# Nanobody binding to a bacterial DUF4393 domain-containing protein

Target, a bacterial DUF4393 domain-containing protein: MNDESKAIEEIAKTTGKAIDASRQLGGFLSKYIGGSMEHAMGIVEDKLKYLRWERQIRLEDRANALLSERGLSQPSRKVPLQIAIPLIQGGSLEEDDRLQDRWAALLANAADAAAQIEVRRAFISILEDLTPLDASLLDKIYSSSQVPNVETETWTTHLPDHITEEKPNLENLRPPSYVEISLGNLARLGLITTAMTWTSVAIFSCVHRTVLGHEFLRAISSSQCDS

Starting nanobody, numbered sequentially rather than by an antibody scheme: QVQLQESGGGLVQAGESLRLSCAASGGFSSLNELGWFRQAPGKEREFVASIIVSDGSTYAMDFVKGRFTISRDNSKNTLYLQMNSLKPEDTAVYYCAARRYLYTYPGRQPEEYWGQGTQVTVSS

Computed backbone of the complex, before any changes:
């Protein structure tokens, strides 16, 4: 077999995998939104055609694995179409595996009645706007509390490494500039709050958690309340 | 509780310098931003300059840049405003102010503390 024949064979195998991935997505969508396989395949062809199939399959498998880990063989709650489509679209575009796991968790939580999480369209928009650094900092800011405690001061001086809950004994408490950029994005998204100076400059040396940030992190978390 | 007391005001000639002081009872450790405001007769109080306790950054209005310098001495719990090249337009009551940022609730206003003010009069 010459090099041209091998290339043609590889193209045919890749095309067959893309067709199989479309059918797998149809079955996945049928279980998550409810309805017939025919209806789900129509949605796939209309809204979900041209996704990167490898990332799409990883997203689906991870979401199903999360439900299985919770003892569910399939979704226990139908996901509204207005949530399911942008979740699949956004999650399939995510090239960072740790962030994609968060997309998968959001999808699994939307499909799990026992999770007691209302997955909002806003959470999808927020997750689309996070870099891996943003997500890492957010995890650290929220790592120490089980209950929303918007009163806890979170000192950022030692980020990206760690936060402190007590003010550091240093003369300059500012985090590094690249951290401040990420904290600014988290504040813009409503995931943290900062103080403002009299001249309307944001102060990132100390931040606070928000109810939205806490609920968002619950919604993108693999671990859930046991029933 | 923080109480602020200004001193160092007075009458000076145009072109001269003056240094205002503000003593903070209870110190600066619970405060986040310290500053100076001024109010000329018949006008609204206006921001002049401030300093951020956590990192020492300073902010000043354009009308005083290059002439006024805000500073502090943490060992004396005192805020300063060095005013150089004074103009008759700088005539005002100068107020020391401090903020404690309240991070605990969205939309909650900072706690503000104000001194009684000190008169600065610049004659031509």
């Amino acid at each position: 077999m010459n090099d041209e024949s091998k290339a043609i064979e590889e193209i045919a195998k890749t095309t067959g995998k893309a067709i199989d991935a479309s059918r797998q997505l149809g079955g996945f969508l049928s279980k998550y939104i409810g309805g017939s396989m025919e209806h789900a395949m129509g949605i796939v062809e209309d809204k979900l055609k041209y996704l990167r199939w490898e990332r799409q399959i990883r997203l689906e498998d991870r979401a199903n694995a999360l439900l299985s880990e919770r003892g569910l063989s399939q979704p226990s709650r139908k996901v509204p179409l207005q949530i399911a489509i942008p979740l699949i679209q956004g999650g399939s575009l995510e090239e960072d595996d740790r962030l994609q796991d968060r997309w998968a968790a959001l999808l699994a939580n939307a499909a799990d009645a026992a999770a007691q999480i209302e997955v909002r369209r806003a959470f999808i928009s927020i997750l689309e706007d996070l870099t891996p650094l943003d997500a890492s900092l957010l995890d650290k800011i929220y790592s120490s509390s089980q209950v929303p405690n918007v009163e806890t001061e979170t000192w950022t001086t030692h980020l990206p490494d760690h936060i402190t809950e007590e003010k550091p004994n240093l003369e300059n408490l500012r985090p590094p500039s690249y951290v401040e950029i990420s904290l600014g994005n988290l504040a813009r998204l409503g995931l943290i709050t900062t103080a403002m100076t009299w001249t309307s400059v944001a102060i990132f040396s100390c931040v606070h958690r928000t109810v939205l940030g806490h609920e968002f992190l619950r919604a993108i978390s693999s671990s859930q309340c046991d029933s | 509780q923080v109480q602020l007391q200004e001193s160092g005001g007075g009458l000076v000639q145009a072109g001269e310098s003056l240094r205002l002081s503000c003593a903070a009872s209870g110190g600066f450790s619970s405060l986040n931003e310290l500053g100076w405001f001024r109010q000329a007769p018949g006008k609204e109080r206006e921001f002049v300059a401030s300093i951020i306790v956590s990192d020492g950054s300073t902010y000043a209005m354009d009308f005083v840049k290059g002439r006024f310098t805000i500073s502090r001495d943490n060992s004396k719990n005192t805020l300063y405003l060095q005013m150089n090249s004074l103009k008759p337009e700088d005539t005002a009551v100068y107020y020391c102010a401090a903020r404690r940022y309240l991070y605990t609730y969205p939309g909650r206003q900072p706690e503000e503390y104000w001194g009684q003010g000190t008169q600065v009069t610049v004659s031509s």

All structures and binding effects described here are computed predictions, not measurements.

## Around target W198

Trial 1 makes the CDR3 edit R99->K. In this variant, the interaction with the target is predicted to be strengthened, and it becomes the running best.

Like the arginine before it, binder K99 hydrogen bonds to the backbone of target M196 and rests against target W198. Lysine keeps the positive charge and a long aliphatic stem but has a smaller tip. The contacts that change lie further along the loop. Binder T104 leaves target E151 to hydrogen bond with target T193 and touch T194, while binder Y103 moves from target A195 to E151. The slimmer side chain may let CDR3 settle more comfortably without giving up its anchor.

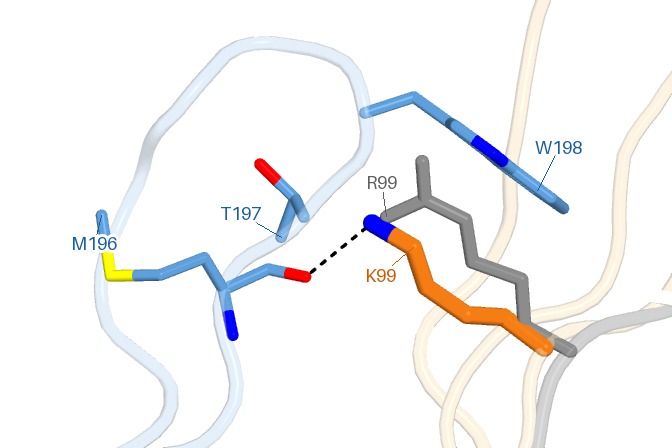
R99->K beside target M196, T197 and W198, with the old side chain in gray, the new one in orange and the target's residues in blue. Here and below, any dashes link polar atoms that lie close in one sampled model; the text goes by what most predictions agree on, which may be fewer bonds.

Trial 2 tests G35->Y in CDR1. Here is what it does to the binder: it sharply lowers predicted affinity, so G35 stays.

Binder G35 only grazes target W198, and with tyrosine there the complex has no reliable modelled arrangement. The tryptophan is already surrounded by binder E33, F37, F47, S50, A97 and K99. Glycine's lack of a side chain probably supplies the space it occupies, so a light contact need not mean there is room to fill.

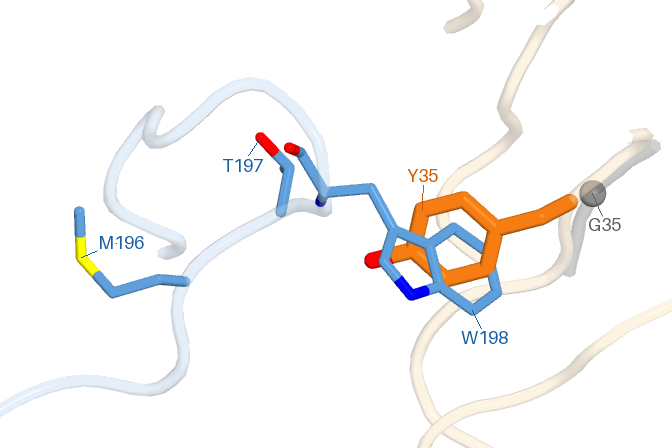
G35->Y, laid onto the earlier design's pose, near target M196, T197 and W198.

## Around target A195

Trial 3 combines N32->G + Y101->D, in CDR1 and CDR3 respectively. The model's verdict on the pair is impaired binding, and neither edit is kept.

Binder N32 lightly brushes target A195 and I203, and binder Y101 lies against A195. Neither replacement holds a consistent contact. Binder T104 also loses target T193 and T194, although binder D55 gains a salt bridge to target R174. Glycine removes a side chain, and aspartate puts a short, charged group beside a nonpolar patch. Either could be costly, and this trial cannot separate them.

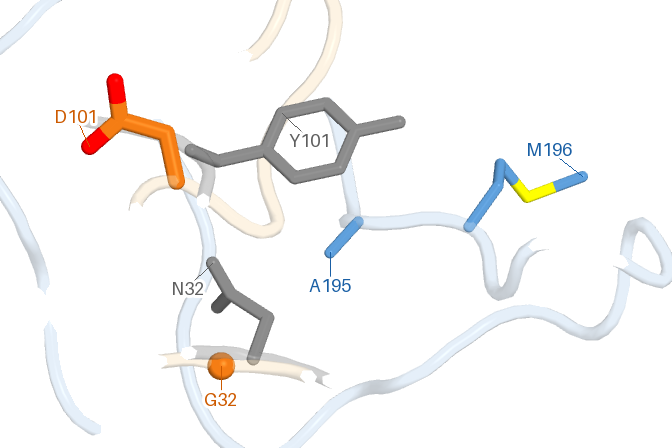
N32->G + Y101->D, with target A195 and M196.

Trial 4 tries Y101->W. Judged against the running best, it confers diminished binding in the model and is dropped.

The larger ring keeps the contact with target A195, reaches target I203 and hydrogen bonds to the backbone of target M196. Elsewhere, however, the backbone of binder S29 loses its hydrogen bond to target K167, and binder T104 lets go of target T193 and T194. The indole may fit only by displacing its neighbors. Count what an edit costs across the interface as well as what it adds locally.

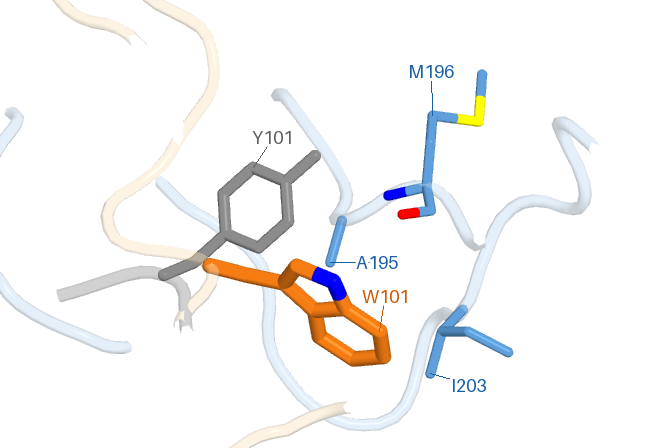
Y101->W among target A195, M196 and I203.

Trial 5 places Y101->I at the same site. The binder is now expected to bind less readily, so Y101 remains.

Isoleucine touches target A195 just as tyrosine does, and the contacts do not explain the decline. Taken with the aspartate and tryptophan variants, the result suggests that this position prefers a flat ring of tyrosine's size, and that hydrophobicity alone is not enough.

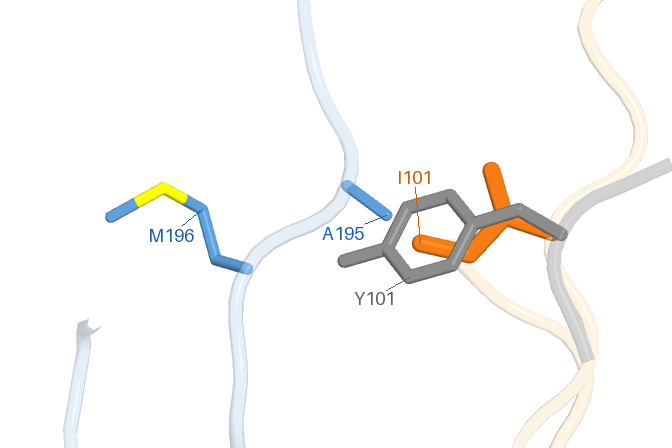
Y101->I next to target A195 and M196.

## CDR3, CDR1 and target T193 to M196

Trial 6 pairs K99->M + Y105->M in CDR3. In this variant, the modelled interaction is greatly weakened, and both edits are discarded.

Binder M99 still lies against target W198, but it lacks the donor for lysine's hydrogen bond to the backbone of target M196. Position 105 moves from target V150 to A195, and the loop rearranges. Binder L102 meets target A195, binder P106 meets target V150, and binder Y103 forms a backbone hydrogen bond with target M196. Meanwhile, binder S29, Y101 and Y103 lose target K167, A195 and E151, respectively. Removing either the polar anchor or the aromatic ring could plausibly unsettle the loop.

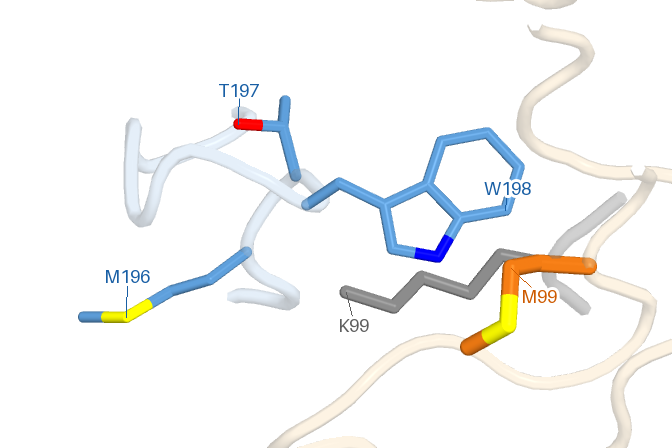
K99->M, one edit of the pair, with target M196, T197 and W198.

Trial 7 introduces R108->P in CDR3. Its effect on this binder is to raise predicted affinity, and the new running best carries R99->K + R108->P.

Binder R108 has no lasting contact, whereas proline settles against target T193. Binder Y103 leaves target E151, comes to rest on target T193 and T194, and hydrogen bonds to the backbone of target A195. These gains come with the loss of binder Y59's contact with target V201 and binder T104's hydrogen bond to target T193. Proline restricts the backbone and offers a compact nonpolar ring, so it may both touch the threonine and hold CDR3 in a shape that seats Y103.

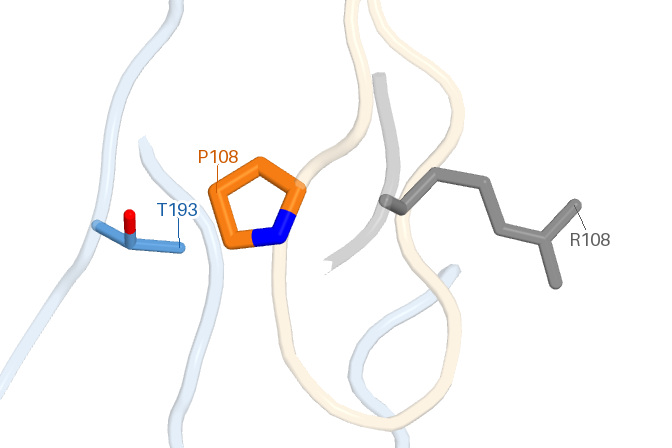
R108->P beside target T193.

Trial 8 tests N32->G alone. The model reports severely impaired binding, and N32 is retained.

In the running best, binder N32 sits against target A195, a contact that glycine cannot sustain. Hydrogen bonds from binder K99 and Y103 to the backbones of target T197 and A195 also disappear, as does binder Y101's contact with target M196. Binder Y59 gains target V201 and binder Y101 gains target I203, apparently to little benefit. The asparagine may brace the neighboring CDR3, or glycine may make CDR1 too flexible. This edit could have contributed to the outcome of trial 3, although the background there is different.

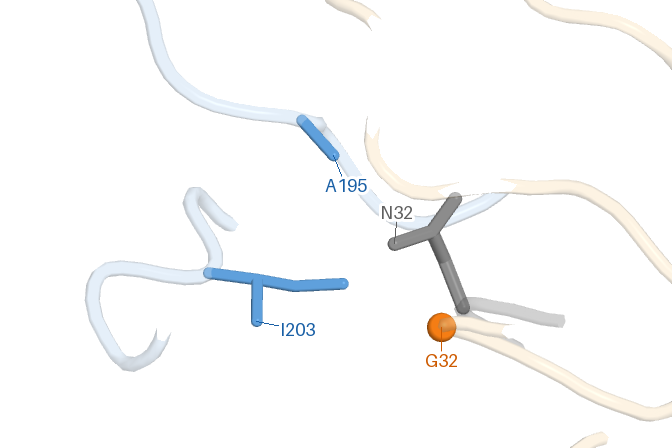
N32->G near target A195 and I203.

Trial 9 makes the edit P108->Q. Compared with the running best, it confers diminished predicted binding, so proline stays.

Glutamine does not maintain the contact with target T193. Binder Y103 loses target T193, T194 and its hydrogen bond to the A195 backbone, while binder Y59 regains target V201. This largely reverses the contact changes of trial 7. Neither flexible side chain, charged arginine or neutral glutamine, seats Y103 this way, which suggests that proline's shape matters more than the removal of a charge.

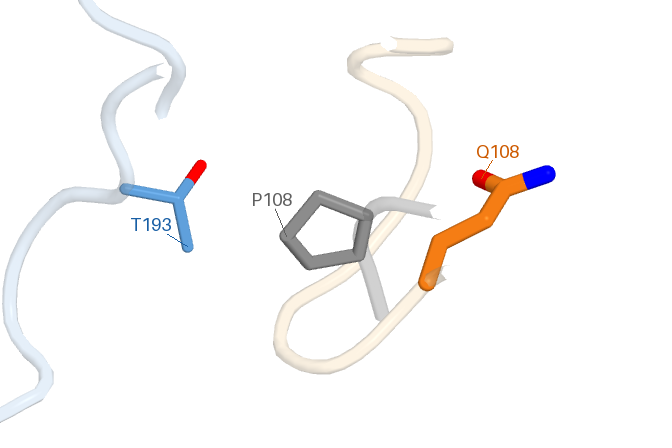
P108->Q beside target T193.

## CDR2 and the loop from target T197 to I203

Trial 10 combines I52->V + P106->S, in CDR2 and CDR3 respectively. The binder is now predicted to bind more readily, and both edits join the running best.

Binder I52 touches target T197 and I203, while the shorter valine keeps only I203. Binder Y59 recovers its contact with target V201. At binder position 106, neither proline nor serine engages the target steadily. A smaller residue at 52 might let CDR2 sit closer, or serine might relax CDR3, but neither edit can be credited alone.

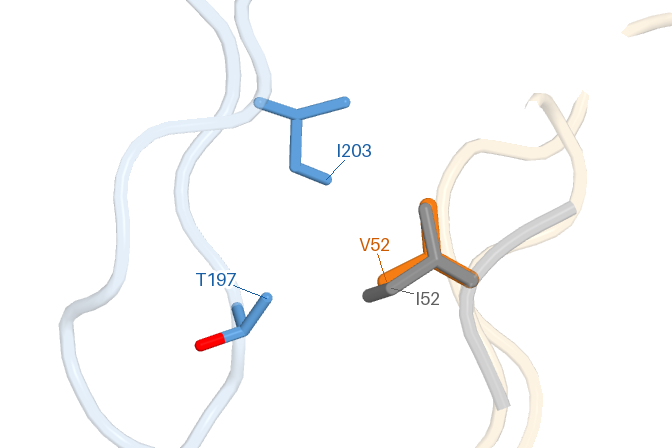
I52->V, one edit of the pair, with target T197 and I203.

Trial 11 pairs Y59->K + K99->Y. In this variant, the computed interaction is weakened, and the running best is unchanged.

In CDR2, binder Y59 spreads its ring over target T197 and V201, whereas lysine touches target T199 instead. Binder Y99 preserves the hydrogen bond to the target M196 backbone and the contact with target W198. Even so, binder Y101 loses target M196, and binder E112 loses its hydrogen bond to target W198. Lost nonpolar coverage at 59 and crowding at 99 are both possible causes.

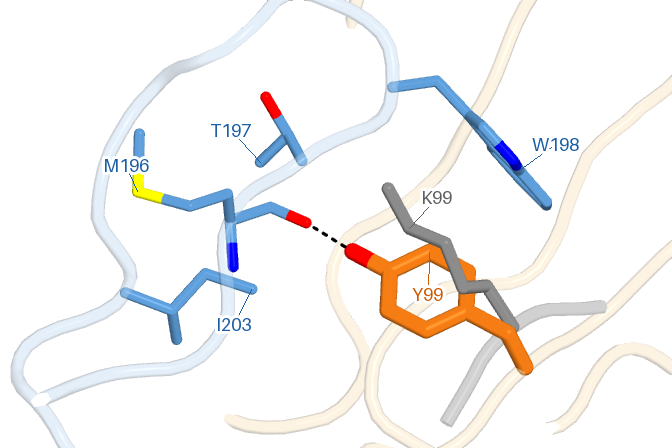
K99->Y, one edit of the pair, among target M196, T197, W198 and I203.

## The W198 pocket and the CDR3 rim

Trial 12 tries G35->M + Y103->F. Together they markedly lower predicted affinity, and neither is carried forward.

Binder M35 lacks even glycine's faint contact with target W198. Binder F103 keeps none of tyrosine's contacts with target T193, T194 and H208, nor its hydrogen bond to the A195 backbone. The disruption spreads, with binder F47, S50 and Y59 losing target T199, W198 and T197, respectively. Methionine may obstruct the tryptophan's pocket, as tyrosine seems to in trial 2. Phenylalanine also lacks a hydroxyl, but the cost of that change is not isolated here.

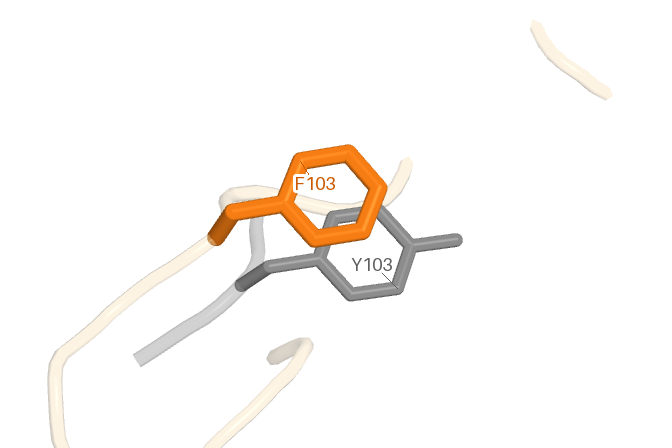
Y103->F, with the old binder laid onto the new pose and no target residue close enough to be drawn.

Trial 13 makes the CDR3 edit T104->V. The model gives essentially unaltered binding, and the running best keeps T104.

Both residues merely skim target V150. Valine has nearly the shape of threonine, with a methyl in place of the hydroxyl. Binder T104 has already given up its hydrogen bond to target T193 in trial 7, which may explain why the hydroxyl is dispensable.

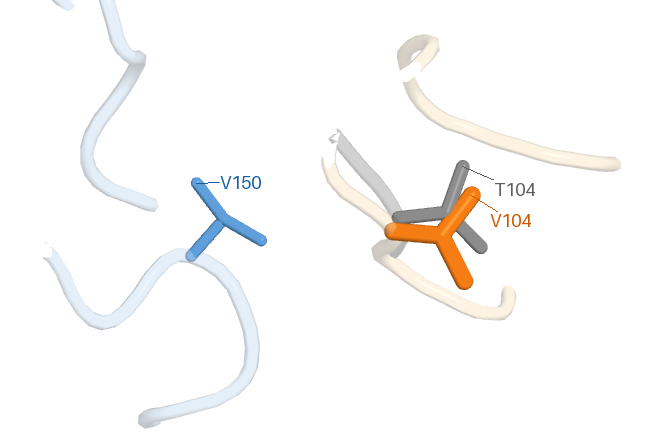
T104->V near target V150.

Trial 14 tests K99->Y alone. Set against the running best, it confers diminished binding in the model, so K99 stays.

Tyrosine again keeps lysine's contacts with target M196 and W198. As in trial 11, binder Y101 loses target M196 and binder E112 loses its hydrogen bond to target W198, so those losses do not require Y59->K. Across the residues tried at 99, the likeliest reading is that the site needs both a hydrogen bond donor and a slim shape. Arginine and tyrosine are bulkier than lysine, and methionine cannot donate.

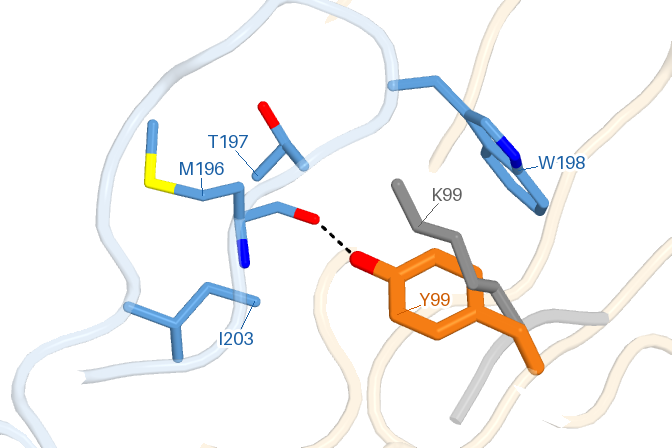
K99->Y on its own, among target M196, T197, W198 and I203.

## The whole interface

The best design overall is that of trial 10, carrying I52->V + R99->K + P106->S + R108->P. It is predicted to bind far better than the starting nanobody, and its interface is modelled with confidence.

Final sequence: QVQLQESGGGLVQAGESLRLSCAASGGFSSLNELGWFRQAPGKEREFVASIVVSDGSTYAMDFVKGRFTISRDNSKNTLYLQMNSLKPEDTAVYYCAAKRYLYTYSGPQPEEYWGQGTQVTVSS

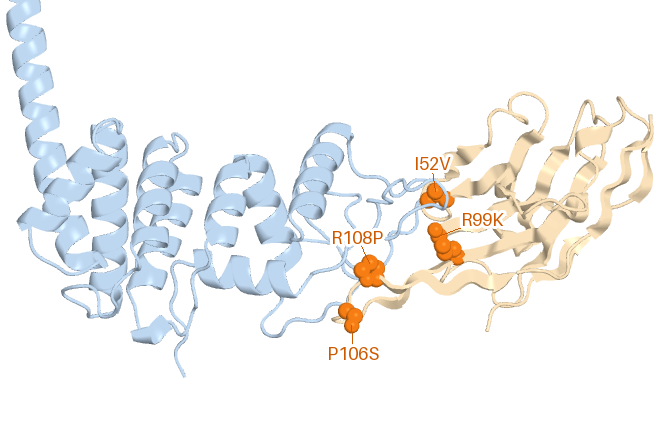
The final complex, with the target in pale blue, the binder in pale orange and the side chains that differ from the start as orange spheres.

## What this target wants

The predictions favor a binder that encloses target W198. Binder F37, F47, S50 and A97 line the pocket, E33 hydrogen bonds to the tryptophan's backbone, and E112 adds another hydrogen bond to the same residue. Glycine at binder position 35 appears to leave the necessary room, while a slim donor, lysine at 99, anchors the backbone of target M196.

Along target T193 to M196, the models favor binder N32, tyrosines at 101 and 103, and proline at 108, with binder Y105 covering target V150 and V211 nearby. In CDR2, a small hydrophobic residue at 52 meets target I203, and an aromatic at 59 covers target T197 and V201. Binder S54 hydrogen bonds with target L173 and S205, and binder D55 pairs with target R174, although neither position is varied here. Binder position 104 accepts threonine or valine, and S106 is supported only together with V52.

The predictions argue against bulk at binder position 35, glycine at 32, an aromatic ring at 99, the tested substitutes for Y101, and long flexible side chains at 108. Above all, they favor edits that preserve the fit of CDR3 as a whole over those that add a local contact at a neighbor's expense.